Q: The target is an archaeal HicB-like antitoxin domain-containing protein: MREFTVVIEQDEDGIYVAYVPELEGCHTQAETLDELNRRIKEAIELYLEVESEKTGEKLDFIGIQKVKVGI

The starting antibody Fv, numbered sequentially along its heavy (HC) and light (LC) chains, is: VH: EVTLKESGPALVKPTQTLTLTCTFSGFSLRGVEDLVGWIRQPPGKALEWLANISGEDIKLYNPSLKNRLTISKDTSKNQVVLTMTNMDPVDTATYYCARTGVRYIEVWGQGTMVTVSS VL: DIQMTQSPSSLSASVGDRVTITCLASEDIDGYLAWYQQKPGKAPKLLIYAADTLESGVPSRFSGSGSGTDYTLTISSLQPEDFATYYCQQGEIRSPTFGGGTKVEIK

A model of the two together, with the target as the first chain:
Amino acid sequence: MREFTVVIEQDEDGIYVAYVPELEGCHTQAETLDELNRRIKEAIELYLEVESEKTGEKLDFIGIQKVKVGI
Amino acid sequence: EVTLKESGPALVKPTQTLTLTCTFSGFSLRGVEDLVGWIRQPPGKALEWLANISGEDIKLYNPSLKNRLTISKDTSKNQVVLTMTNMDPVDTATYYCARTGVRYIEVWGQGTMVTVSS
Amino acid sequence: DIQMTQSPSSLSASVGDRVTITCLASEDIDGYLAWYQQKPGKAPKLLIYAADTLESGVPSRFSGSGSGTDYTLTISSLQPEDFATYYCQQGEIRSPTFGGGTKVEIK
Repeated sequence: MREFTVVIEQDEDGIYVAYVPELEGCHTQAETLDELNRRIKEAIELYLEVESEKTGEKLDFIGIQKVKVGI
Repeated sequence: EVTLKESGPALVKPTQTLTLTCTFSGFSLRGVEDLVGWIRQPPGKALEWLANISGEDIKLYNPSLKNRLTISKDTSKNQVVLTMTNMDPVDTATYYCARTGVRYIEVWGQGTMVTVSS
Repeated sequence: DIQMTQSPSSLSASVGDRVTITCLASEDIDGYLAWYQQKPGKAPKLLIYAADTLESGVPSRFSGSGSGTDYTLTISSLQPEDFATYYCQQGEIRSPTFGGGTKVEIK
């Protein structure tokens, strides 16, 4: 069983957007978190079926942090 | 409301290339798991999956037919196009366009009958 | 490819009967199975996906069960509008395949 990191954001219209850092181009959106979780799981499954046809680095997820900068 | 409509020739001669266009509305291909696909059904026979294409241009083909099939899309027109080369009378069938998930067919078009005959 | 064998190929039943249709996969399909209903002259309609989950708007008299290679569609009380051909489909992403169909006739 493989694990993937899913980053979830919400746009100005309240739409949830998810992407998977380990999988370039693997993203989806939904109006609810429950729907989003279902959709991103299906997106990951499809992406893995074509994994041998994709290029990109294999990276381990270590963490997420917020960094403040002066503007 | 999701709708899909197939268009193309009703009659094709053996050896010719079939081009079918699916025009859809009521949805867009928002994620990799949103696909449009093609399925056919010979008269009185079972269904056969042909090809799927996702919003991220991932293309999946029936392995037994992949040398004859090409699927593409035009997102600006909400269209998906299937071409099938070297048509033969055994390819006579109703061809369906469909909205699919990654594993299951969710919404079917009405279908278009294609006859391959001299 | 995973071959799907449906049985029976046809059946006749009375309104109110319990009808059972089976689908046998040539290898374990891990519950990735859908059932479709097709009425004459019309496109198929999704009834059940993931072996046992009813699609929205499908009457509760339809149910699915099974695991591994053996799957079953049950109509608990056959209605006149259930005259149709039923297809199973295994949901392997790269090569989905369909059963041969079961024609249900109302008597």

A: All structures and binding outcomes here are computed predictions, not measurements.

Q: The first step swaps HC R to W at position 30, G to L at 31 and V to I at 32. Would binding be weaker or stronger?

A: Much stronger, most likely, making this the running best. The start has no reliable pose. Now HC W30 meets target Q29, HC L31 meets target T28, and HC I32 rests on the target's hydrophobic A43, L46 and Y47. No single swap can take the credit.

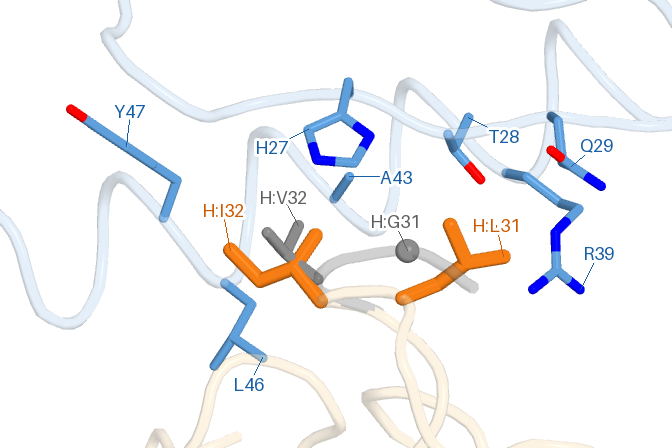
HC swaps at 31 and 32 (old side chains gray, new orange), with target T28, A43, L46 and Y47 (blue). Only one of the repeated predictions is pictured each time, with dashes for its possible hydrogen bonds; only those that persist from model to model count as bonds in the text.

Q: Do HC L to Q at position 31, I to L at 32 and R to E at 103 leave binding intact?

A: No, predicted binding suffers. HC Q31 adds hydrogen bonds and HC L32 keeps the packing. But HC E103 trades a salt bridge to target E45 for likely repulsion from target E42 and E45.

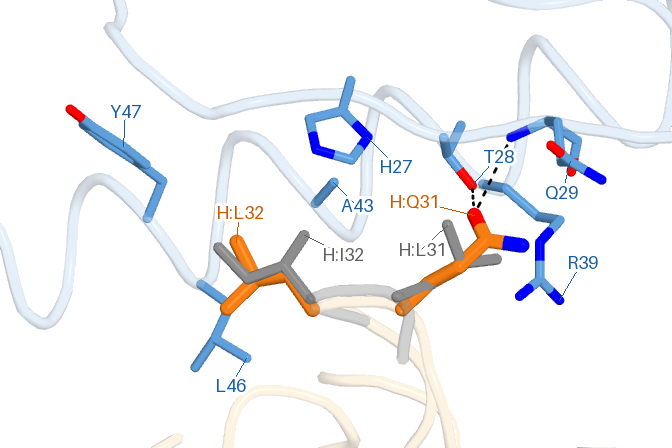
HC swaps at 31 and 32, with target T28, Q29 and L46.

Q: HC E to N at position 56, G to Y at 101 and V to N at 102 would impair recognition. True?

A: True, severely, with no dependable pose predicted. HC E56 and G101 only graze the target, while HC V102 covers target E42 and L46. Polar asparagine may suit that leucine poorly, or tyrosine may crowd the loop.

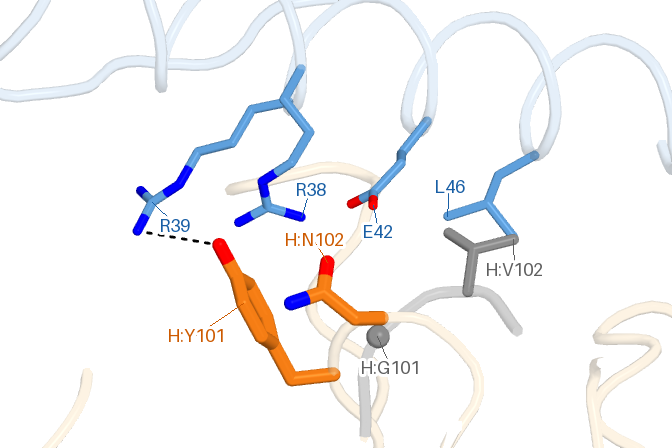
HC swaps at 101 and 102, with target E42 and L46.

Q: Consider HC I to M at position 32 and R to E at 99. Do they raise, lower or preserve binding?

A: They roughly preserve predicted binding and are not kept. HC M32 covers the same hydrophobic patch. HC E99 removes a like-charge pairing with target R39 but makes no lasting contact.

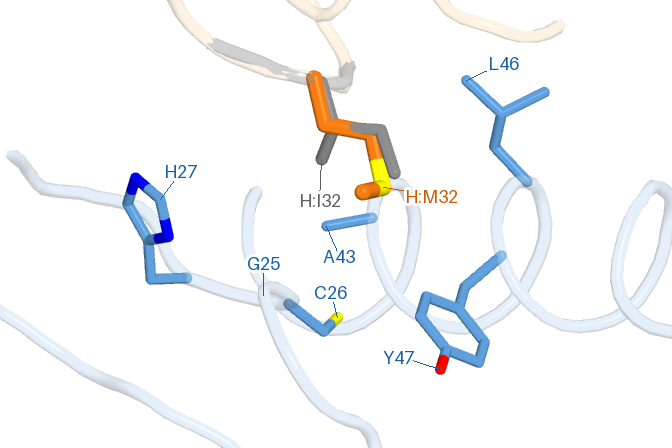
The HC swap at 32, with target A43, L46 and Y47.

Q: Would HC L to I at position 31 and D to S at 34, plus LC Y to N at 32, weaken or strengthen binding?

A: Weaken it, most likely. HC I31 also reaches target H27, but HC S34 loses the salt bridge to target R39, plausibly the main cost. LC N32 gives up only a glancing contact.

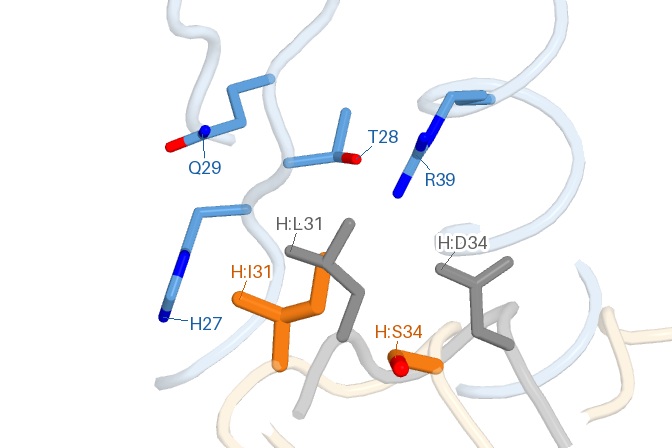
HC swaps at 31 and 34, with target H27, T28 and R39.

Q: Does binding survive HC L to I at position 31, with LC I to R at 93 and R to F at 94?

A: No, it is predicted to fall sharply, leaving no reliable pose. Losing LC I93's packing on target E45 and E49, and LC R94's salt bridges to target E49 and E53, may unmoor this loop.

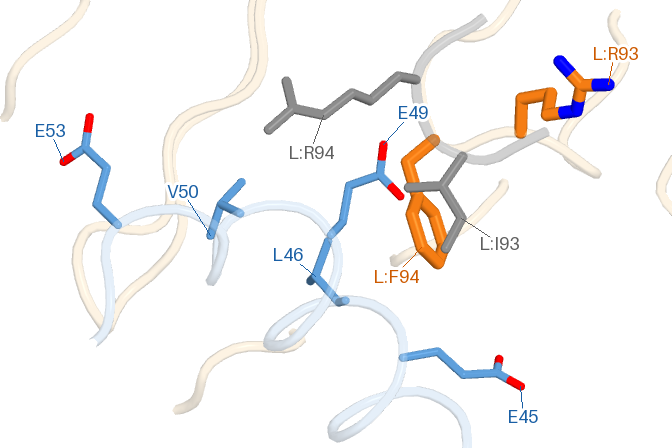
LC swaps at 93 and 94, with target E45, E49 and E53.

Q: HC L to F at position 31 and I to L at 32 would impair recognition. True?

A: Not true; predicted recognition improves greatly, and this becomes the running best. HC F31 spans target H27, T28 and Q29, where leucine meets only T28. HC L32 keeps target L46 and Y47 but leaves A43, and HC E106 gains a salt bridge to target R38. The broad ring probably helps, though neither swap is isolated.

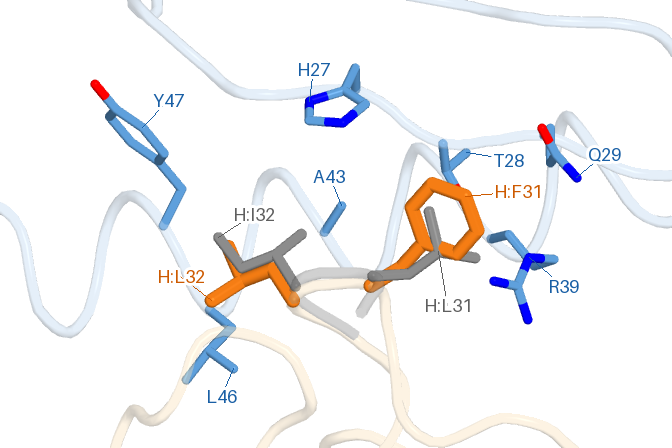
HC swaps at 31 and 32, with target H27, T28, Q29 and L46.

Q: Consider HC L to F at position 32 and E to L at 33, with LC I to W at 93. Does binding rise, fall or hold?

A: It falls steeply in the model, with no trustworthy pose. Leucine cannot replace HC E33's hydrogen bond to target T28 or salt bridge to target R39, and the two aromatics may be too bulky.

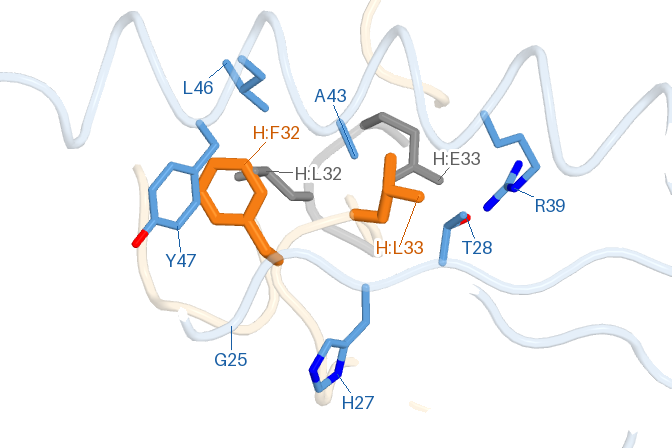
HC swaps at 32 and 33, with target T28, R39 and L46.

Q: With HC F to Q at position 31, HC G to H at 101 and LC Y to R at 32, would binding be weaker or stronger?

A: Weaker, most likely. HC Q31 hydrogen-bonds to target T28 and the Q29 backbone, and HC H101 to target E42, while LC R32 finds no partner. These bonds apparently cannot offset losing the ring's packing and HC E106's salt bridge.

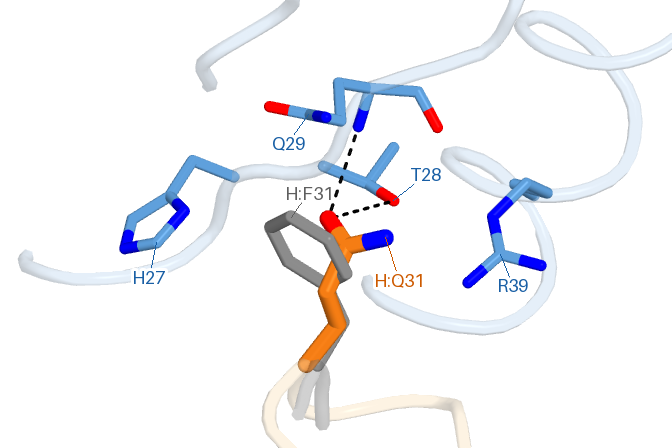
The HC swap at 31, with target H27, T28 and Q29.

Q: Do HC F to E at position 31 and LC R to K at 94 leave binding intact?

A: No, predicted binding is badly impaired. HC E31 touches only target T28, and LC K94 keeps the salt bridge to target E53 but loses that to E49. Arginine's broader charged group may better span both.

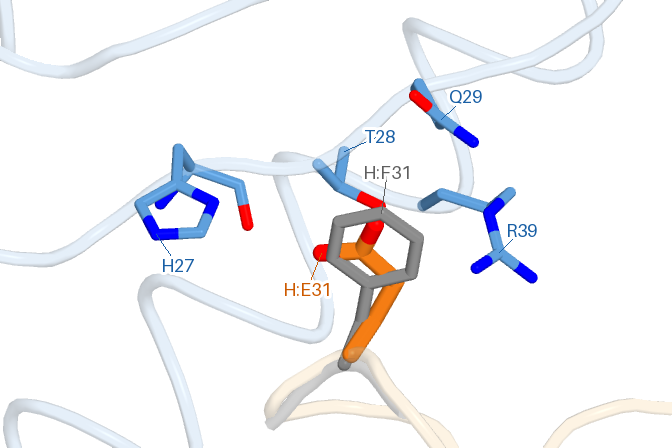
The HC swap at 31, with target H27, T28 and Q29.

Q: HC L to I at position 32 and LC E to N at 92 would impair recognition. True?

A: Not true; modelled recognition stays about level, and the running best stands. HC I32 regains target A43, and LC 92 has no steady contact either way.

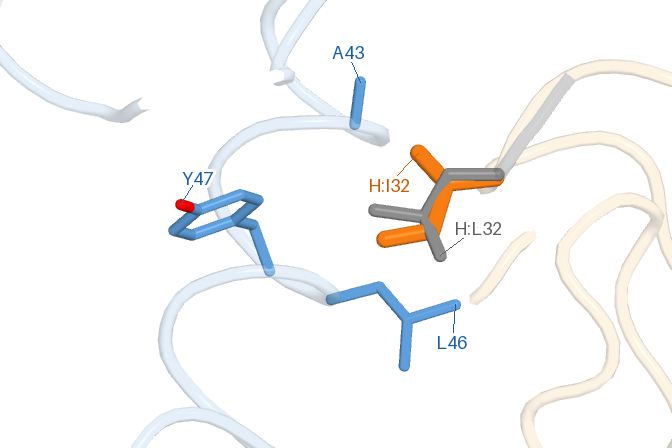
The HC swap at 32, with target A43, L46 and Y47.

Q: Consider HC E to R at position 33, I to L at 58 and V to L at 102. Is binding raised, lowered or preserved?

A: Greatly lowered, with no reliable pose predicted. HC R33 probably repels target R39, glutamate's former partner. The leucines may also disturb the packing of HC 58 on target V50 and HC 102 on target L46.

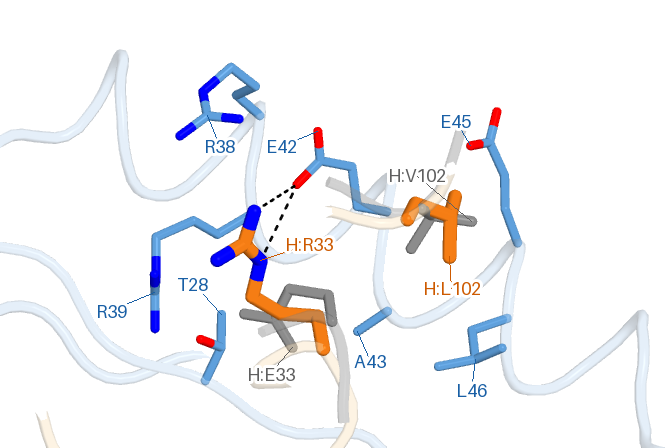
HC swaps at 33 and 102, with target R39, E42 and L46.

Q: Would HC L to T at position 32 and V to Y at 102, plus LC I to L at 93, weaken or strengthen binding?

A: Weaken it greatly, most likely. HC T32 hydrogen-bonds to the backbone of target G25 and H27, and HC Y102 to target E45, but both leave target L46. LC L93 loses target E45. Hydrophobic packing seems worth more than these new bonds.

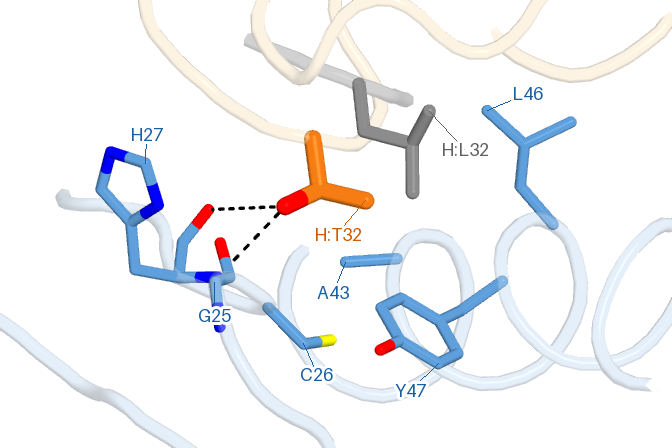
The HC swap at 32, with target G25, H27 and L46.

Q: Do HC G to I at position 101, V to I at 102 and R to E at 103 leave binding intact?

A: No, predicted binding drops sharply. Both isoleucines lie against target E42, and HC I102 retains target L46. HC E103, however, turns a salt bridge with target E45 into a like-charge pairing, a probable contributor.

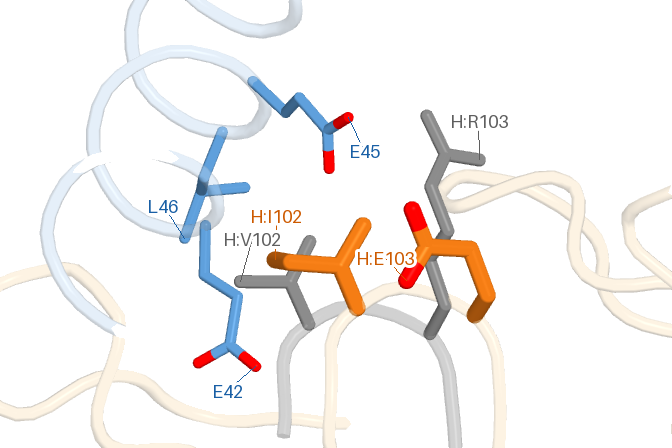
HC swaps at 102 and 103, with target E42, E45 and L46.

Q: HC L to V at position 35 and LC I to L at 93 would impair recognition. True?

A: True, as modelled. The shorter HC V35 hardly reaches target L46, and LC L93 keeps target E49 but loses E45 and L46. Both apparently loosen the packing along this helix.

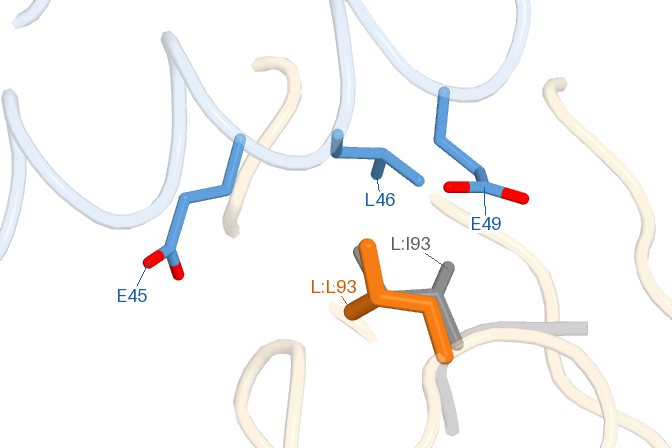
The LC swap at 93, with target E45, L46 and E49.

Q: Which design is best overall?

A: The seventh step's, carrying HC W30, F31 and L32, and predicted to bind far better than the start: VH: EVTLKESGPALVKPTQTLTLTCTFSGFSLWFLEDLVGWIRQPPGKALEWLANISGEDIKLYNPSLKNRLTISKDTSKNQVVLTMTNMDPVDTATYYCARTGVRYIEVWGQGTMVTVSS VL: DIQMTQSPSSLSASVGDRVTITCLASEDIDGYLAWYQQKPGKAPKLLIYAADTLESGVPSRFSGSGSGTDYTLTISSLQPEDFATYYCQQGEIRSPTFGGGTKVEIK

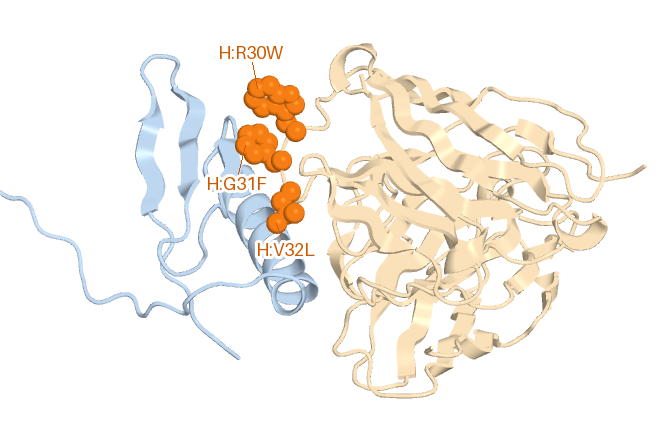
The final complex, target pale blue and binder pale orange, with side chains that differ from the start as orange spheres.

Q: What does this target want from a binder?

A: With moderate confidence in the interface, the predictions favor hydrophobic packing bordered by matched charges. That means an aromatic ring at HC 31 across target H27 to Q29, and leucine or a similar aliphatic residue at HC 32 against target L46 and Y47. HC L35, HC V102 and LC I93 also surround target L46, while HC I58 covers target V50.

They favor acids at HC 33 and 34 for target R39 and at HC 106 for target R38, with arginines at HC 103 for target E45 and LC 94 for target E49 and E53.

They disfavor reversing these charges, trading packing for hydrogen bonds, or retreating from target L46. Because the swaps come in groups, each position's preference remains an inference.